Antibody Fv design against a Mucilaginibacter response regulator

A lysine on one helix of this Mucilaginibacter response regulator is the site's most distinctive residue, held between two acidic side chains of the starting antibody Fv. Every structure and binding change described here comes from computation, with no measurement to confirm it.

Target sequence: MKRILLISTDATVQELLCANSSLLNAEVEVNECTQDLLQKIKQHKPDVLVIDFILNDENGGGLCHQVKSDPQLRDLPIVLLSEYTTIDRIATKFGCDAIVNKPTDVQHLAAAIINLLQPHHAH

Starting Fv: VH: QVQLQQPGAELVQPGTSVRLSCKASGYTFTDFFMHWVKQRPGQGLEWIGEIDPETGEANYNEKFKTKATLTVDKSSSTAYMQLSSLTSEDSAVYYCTRFDQYEFKYAYWGQGTLVTVSA VL: DIQMTQSPASLSASVGETVTITCRASGNIDNKLAWYQQKQGKSPQLLVYNAKKLADGVPSRFSGSESGTQYSLKINSLQPEDFGSYYCQHLSKLPFTFGSGTKLELK

Co-folded model of the target and the binder:
């Protein structure tokens, strides 16, 4: 069973993923706090990380960059959730593997997660 | 220490072009967009455009699309802005500033280059 | 494009006074608002970002606030070094536009 770690304070996104965990064939863990995030990720060993761009004390783009900069975690797939469609131009600095714009639905979010959980295909 | 070094002044003739430089140090040049800002003497600030040093892709304020061209040289960690078809309206101080896309701020600015287009 | 309407254009005050400068955004900028101080002949210096966060090294007599699309910079107990020009800027969507500026002068 695949493991999804969600970093978000957005209750709508939390409900959307938790209520549809069986569709994703995945276990969903929610974390609203960013303290010691890299250590928590290494302990949880998720198959995909879903990060909200807006968090209380930080933005998720910076957190995505931190994860991808860690040699042990840089291959971890990351979905970045954002209300700001204009962040696409700066997304290369974050290193996220996909961006999902809010408001979103289960189909769009699940499609992004499922795509990242599949074996990598040469492009 | 993050630093953005610009030449202090350029004296140029109307109808010519000038290329302004902004040499970055103290950080990984390709990690942050570089932005450019114009300030005419005694006046406010105008955003010109941005460039991603990693890809070389630029976005411009519509007002400056035909005036300014942004480029970078990764090997020297230097951003450039070329101003074309110079007129007296181009006489200004031109700043480079590093856009922090993680915190959405301009914390570091060059000292500015005063461009004077002779009459 | 989002426009920033800054007021007042100029302001005279004495050392020790408290002043407030305002900017209104023409649309939602999600608090992506910065304040800068500029001394004559110098580069702008960041004071406040994200509407309310003080930049490193900025004295606590500076504070930012917001209400809807209106943003304010407050300077408590003015010091001699606070005189100069002040600008707001949004950093929401391109182009990143500045307010027209406020010149703060010693009375």
């Amino acid at each position: 069973m695949k493991r999804i770690l969600l970093i978000s304070t957005d209750a709508t996104v939390q409900e959307l993923l938790c209520a549809n965990s069986s569709l994703l064939n995945a276990e969903v863990e929610v974390n609203e706090c960013t303290q010691d995030l890299l250590q928590k990720i290494k302990q949880h060993k998720p198959d995909v990380l879903v990060i909200d761009f807006i968090l209380n004390d930080e933005n998720g783009g910076g957190l995505c960059h931190q994860v991808k900069s860690d040699p042990q975690l840089r291959d971890l797939p990351i979905v970045l959730l954002s209300e700001y469609t204009t962040i696409d131009r700066i997304a290369t600095k974050f290193g996220c593997d996909a961006i999902v714009n809010k408001p979103t639905d289960v189909q769009h979010l699940a499609a992004a997660i499922i795509n990242l959980l599949q074996p990598h295909h040469a492009h | 220490q993050v630093q953005l070094q610009q030449p202090g002044a350029e004296l140029v003739q109307p109808g010519t072009s000038v290329r302004l430089s902004c040499k970055a140090s103290g950080y990984t040049f390709t990690d942050f967009f570089m932005h450019w800002v114009k300030q005419r003497p005694g006046q406010g600030l105008e955003w010109i455009g941005e460039i991603d040093p990693e890809t070389g892709e630029a976005n411009y304020n519509e007002k400056f699309k035909t005036k300014a061209t942004l480029t970078v040289d990764k090997s020297s960690s230097t951003a450039y802005m070329q101003l074309s078809s110079l007129t007296s309206e181009d006489s200004a101080v031109y700043y480079c500033t590093r856009f922090d896309q993680y915190e959405f701020k301009y914390a570091y600015w060059g000292q500015g280059t005063l461009v004077t287009v002779s009459a | 494009d989002i426009q920033m309407t800054q007021s007042p254009a100029s302001l005279s005050a004495s050392v020790g006074e408290t002043v407030t400068i305002t900017c209104r955004a023409s649309g939602n900028i999600d608090n992506k608002l910065a304040w800068y101080q500029q001394k004559q002949g110098k580069s702008p210096q960041l004071l406040v970002y994200n509407a309310k966060k003080l930049a490193d090294g900025v004295p606590s007599r500076f504070s930012g606030s917001e209400s809807g699309t209106q943003y304010s910079l407050k300077i408590n107990s003015l010091q001699p070094e606070d005189f100069g020009s002040y600008y707001c800027q949004h950093l929401s969507k391109l182009p990143f536009t500045f307010g027209s500026g406020t010149k703060l002068e010693l009375k």

Numbering is sequential along each chain and follows no antibody scheme. The lysine is target K93, which forms salt bridges with heavy-chain D52 and E54. Heavy-chain E50 pairs with target R89 on the same helix, while heavy-chain F33, Q101 and F104 gather around target I90. The light chain contributes D30 against target Y84 and L94 against target R89. This design is the first lead, and each mutant is made from the current lead and compared with it.

With heavy-chain Y102F, binding is predicted to stay about flat. This CDR-H3 tyrosine lies against target G61, G62, H65 and F94 and hydrogen bonds to the backbone of target K93. Phenylalanine gives up that bond and the G61 contact, but keeps the others and rests against K93. Its own backbone still bonds to target N59. The hydroxyl therefore seems dispensable, and the lead is unchanged.

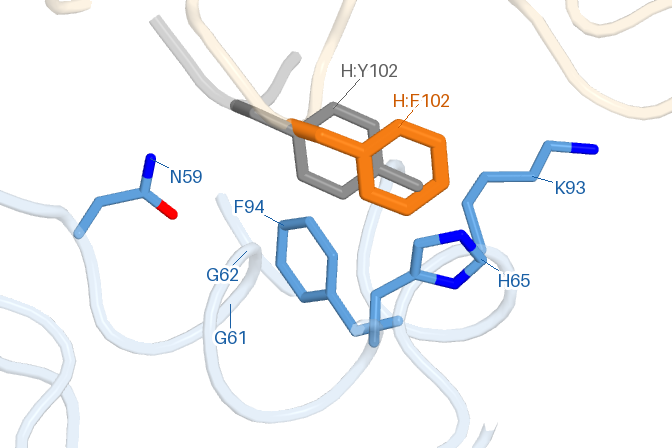
Heavy-chain Y102F near target N59, H65, K93 and F94, with the old side chain gray, the new one orange and target residues blue. Throughout, dashed lines are the polar contacts of just the one model drawn; a bond that most other predictions lack is treated as absent in the text.

The predicted affinity of heavy-chain Y102T with light-chain K32Y and F96Y roughly equals that of the current lead. Threonine retains target H65, F94 and the backbone bond to N59, but loses the glycines and the bond to K93. In CDR-L1, Y32 reaches target F53, N59 and Y84, where lysine only grazed Y84. In CDR-L3, Y96 turns a marginal contact with target R89 into a hydrogen bond. Light-chain gains may offset a heavy-chain loss, though the effects cannot be separated. None is kept.

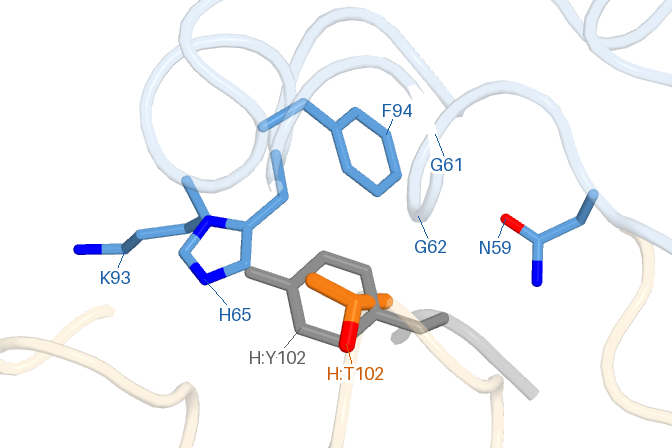
Heavy-chain Y102T beside target G61, G62, H65 and F94.

In the calculations, light-chain K32H appears to be neutral. The lysine only skims target Y84, and histidine finds no consistent partner. Little is lost or gained in this setting, so the lysine stays.

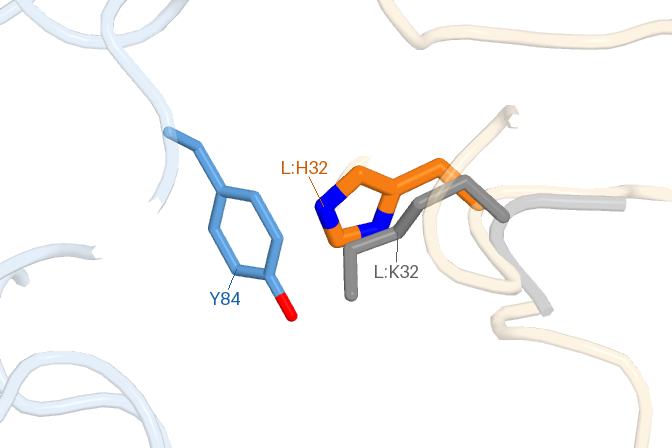
Light-chain K32H and target Y84.

The computed effect of heavy-chain F33V on binding is strongly negative. The CDR-H1 phenylalanine covers target I90 and K93, and with valine the complex cannot be modelled reliably. A short, branched side chain probably cannot span the isoleucine and the lysine's hydrocarbon stem as a ring does. The lead retains F33.

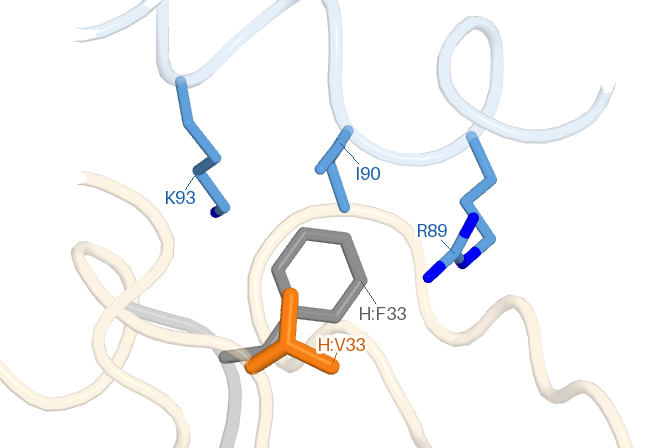
Heavy-chain F33V with target R89, I90 and K93.

The mutant carrying heavy-chain Y102P and E103G with light-chain D30K is predicted to associate far less readily than the current lead. It has no dependable bound structure, so only the old contacts offer clues. Proline removes the ring against target H65 and F94 and restricts the backbone, while glycine loosens the next position, where glutamate only brushed target N59. Lysine replaces an aspartate that hydrogen bonds to target Y84. Any of these could contribute, and all are dropped.

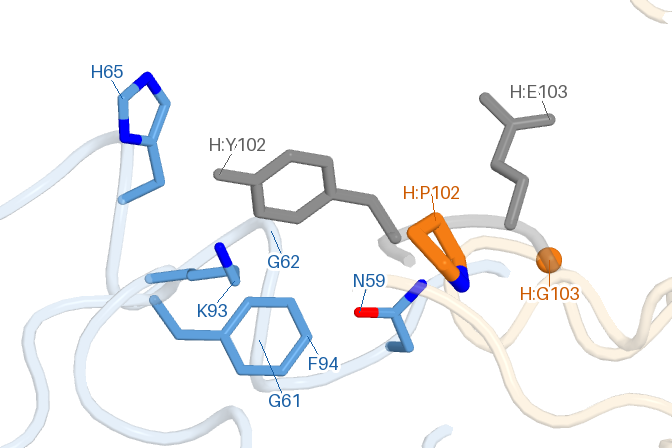
Heavy-chain Y102P and E103G near target N59, H65 and F94.

For heavy-chain D52E and Y102L with light-chain S92N, the prediction is that binding deteriorates sharply. Again no trustworthy arrangement emerges. The longer glutamate in CDR-H2 may misplace the charge that meets target K93, and leucine lacks the flat face that tyrosine offers to target H65 and F94. The serine had only a glancing contact with target T86. The cause remains unresolved, and the lead stands.

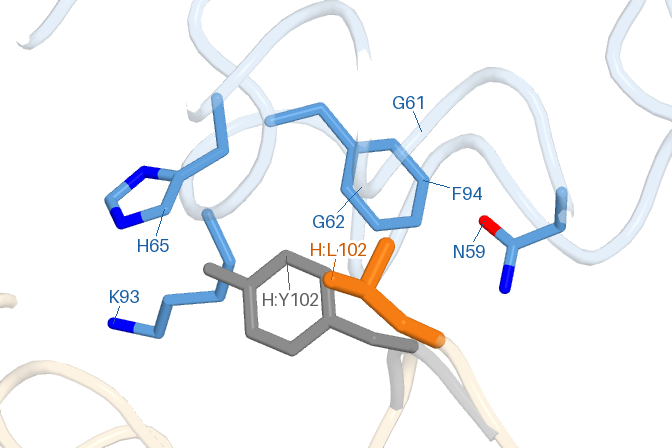
Heavy-chain Y102L, laid onto the earlier design's pose, with target G62, H65, K93 and F94.

If heavy-chain E103L and light-chain N31Y and K93E are applied, binding is expected to go up. L103, like the glutamate, hardly meets target N59. Y31 reaches target N56 from a CDR-L1 position that had no stable contact. In CDR-L3, the lysine only grazed target T86, whereas E93 lies against target Y84 and T85 and hydrogen bonds to the side chains and backbone of T85 and T86. A carboxylate suits those hydroxyl and amide donors, but no single replacement can be credited. Light-chain D30 also trades its contact with target Y84 for one with I54. This mutant becomes the current lead.

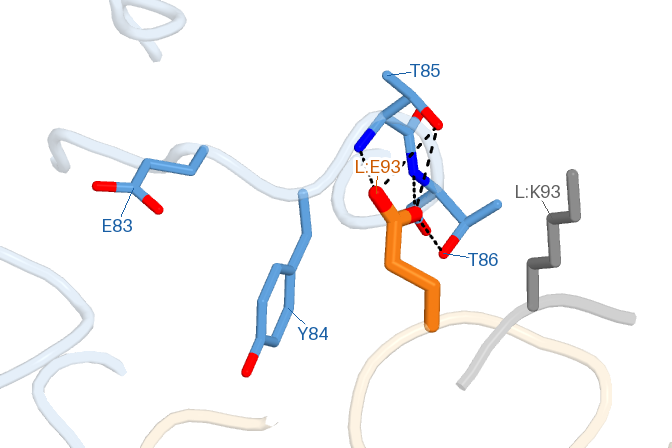
Light-chain K93E beside target Y84, T85 and T86.

The affinity predicted for light-chain K32H, now made on this new background, far exceeds that of the current lead. The lysine here touches target F53. Histidine sits against both F53 and Y84 and hydrogen bonds to target N59 and Y84, which suits a compact ring that can donate and accept. New backbone bonds link heavy-chain L103 to target N59, light-chain I29 to Y84 and light-chain L94 to T86, although heavy-chain Q101 and F104 lose contacts with N59. Since this replacement was neutral earlier, the three intervening changes presumably position the loop so that histidine can reach its partners. H32 is carried forward.

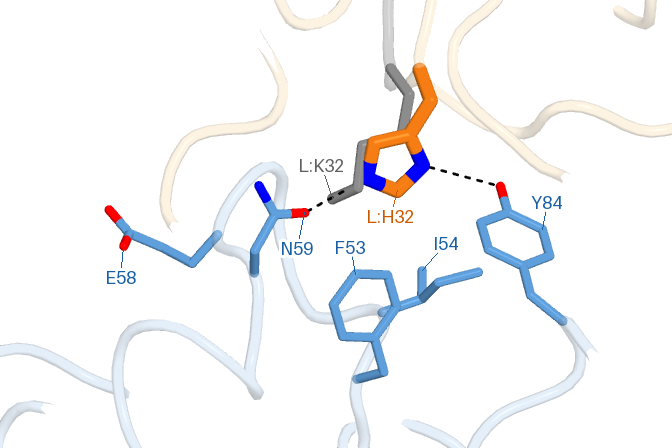
Light-chain K32H among target F53, N59 and Y84.

Light-chain D30Y appears to boost binding in the model. Aspartate touches target I54, while tyrosine spans I54, E83 and Y84. The ring likely covers more surface, and it removes a negative charge near the acidic E83. The gain comes despite the loss of a hydrogen bond from light-chain N50 to target D57 and a salt bridge from light-chain K53 to target E58. Y30 joins the lead.

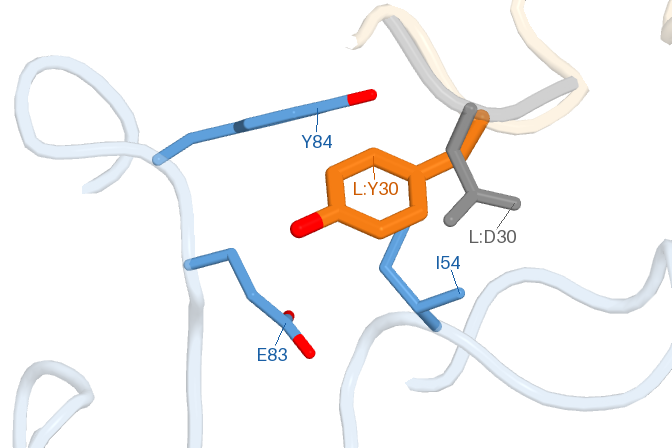
Light-chain D30Y with target I54, E83 and Y84.

The predicted effect of light-chain E93V is about neutral. Valine keeps the contact with target Y84 but gives up every hydrogen bond that glutamate makes to T85 and T86. Those bonds evidently add little in this background, perhaps because they only repay the cost of taking a carboxylate out of water. E93 remains.

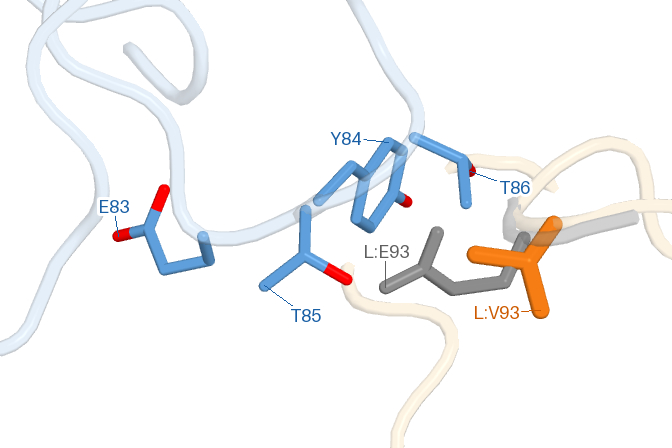
Light-chain E93V beside target Y84, T85 and T86.

The light-chain Y31F mutant is expected to associate about as readily as the current lead. Tyrosine now lies along target I54, L55, D57 and E58, bonding to the backbone of L55 and E58. Phenylalanine loses those bonds and the L55 contact but adds N56 and N59. Heavy-chain Y102 and L103 also lose their backbone bonds to N59. The ring seems sufficient against this loop, and the lead keeps Y31.

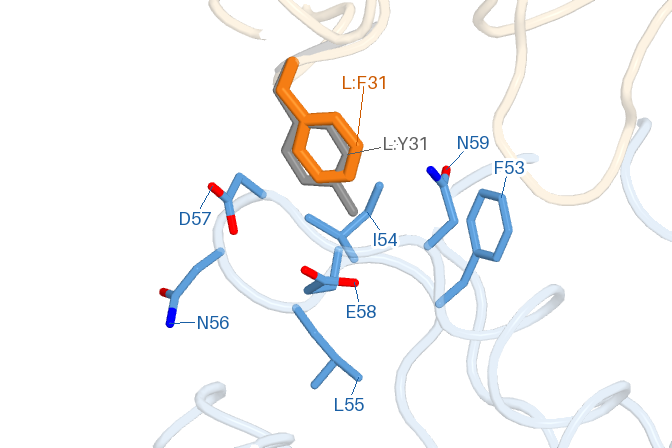
Light-chain Y31F along the target loop from F53 to N59.

With heavy-chain Y102L and light-chain K53R and E93P, modelled binding deteriorates greatly. Leucine holds target H65, F94 and the backbone bond to N59, but loses G62 and K93. In CDR-L2, lysine touches target D57 and bonds to its backbone, whereas arginine scarcely reaches it. P93 has no lasting contact, not even the one with Y84 that valine preserved. Bonds from light-chain I29 and Y31 and heavy-chain L103 vanish too, suggesting that several loops shift. Blame cannot be assigned to one replacement, and none is retained.

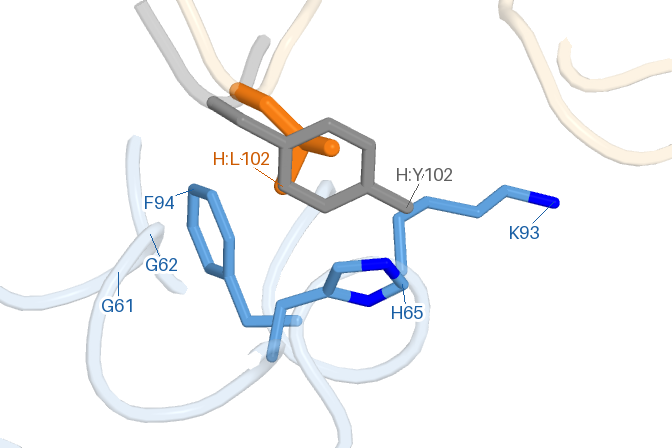
Heavy-chain Y102L near target G62, H65, K93 and F94.

If heavy-chain F104L and light-chain Y31F and N50D are introduced, binding is predicted to stay roughly level. Phenylalanine 104 bridges target F53 and I90, while leucine reaches only F53. F31 again follows the target loop without the tyrosine's hydrogen bonds, and heavy-chain Y102 and L103 again lose theirs to N59. D50 in CDR-L2 bonds to target N59, which asparagine barely approached, and this may compensate. The lead is unchanged.

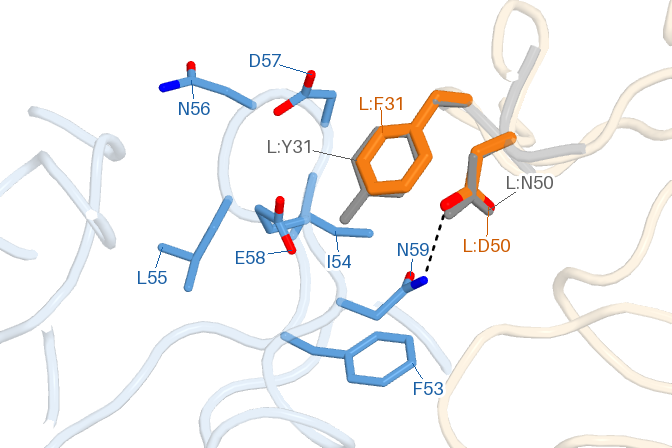
Light-chain Y31F and N50D near target D57, E58 and N59.

The computed affinity of heavy-chain F33A with light-chain Y30H and L94F trails far behind the current lead. Alanine loses target I90 and K93. H30 keeps the tyrosine's partners and adds a hydrogen bond to target E83, while light-chain F94 touches target I90 in place of the leucine's R89. Given the earlier result with valine, the missing ring at heavy-chain 33 is the likeliest cause, though it is not isolated here. All three are discarded.

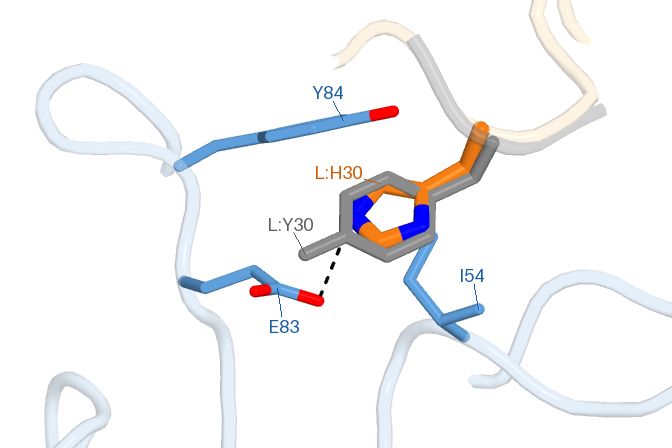
Light-chain Y30H with target I54, E83 and Y84.

The best design overall carries heavy-chain E103L and light-chain D30Y, N31Y, K32H and K93E. It is predicted to bind far better than the start, with a confidently modelled interface.

Final Fv: VH: QVQLQQPGAELVQPGTSVRLSCKASGYTFTDFFMHWVKQRPGQGLEWIGEIDPETGEANYNEKFKTKATLTVDKSSSTAYMQLSSLTSEDSAVYYCTRFDQYLFKYAYWGQGTLVTVSA VL: DIQMTQSPASLSASVGETVTITCRASGNIYYHLAWYQQKQGKSPQLLVYNAKKLADGVPSRFSGSESGTQYSLKINSLQPEDFGSYYCQHLSELPFTFGSGTKLELK

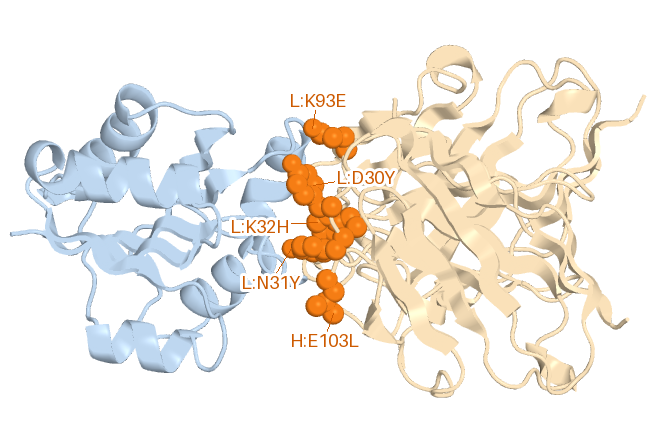
The final complex, with the target pale blue, the binder pale orange and side chains that differ from the start as orange spheres.

The predictions favor a binder that covers both the target's helical patch and its neighboring loops. On the helix, they favor an aromatic ring at heavy-chain 33 over target I90 and K93. The lead also keeps acidic heavy-chain 50, 52 and 54 facing target R89 and K93, although none is varied alone. Heavy-chain 102 accepts tyrosine or phenylalanine against target H65 and F94, and threonine is tolerated in one combination.

Against the loops, the predictions favor rings across CDR-L1: tyrosine at light-chain 30 for target I54, E83 and Y84, tyrosine or phenylalanine at 31, and histidine at 32 for target F53, N59 and Y84. The histidine helps only once the surrounding changes are present. Light-chain 93 takes glutamate or valine against target Y84. The clearest thing to avoid is a small side chain at heavy-chain 33. Leucine or proline at heavy-chain 102 and proline at light-chain 93 also warrant caution, since they occur only in combinations predicted to bind far worse.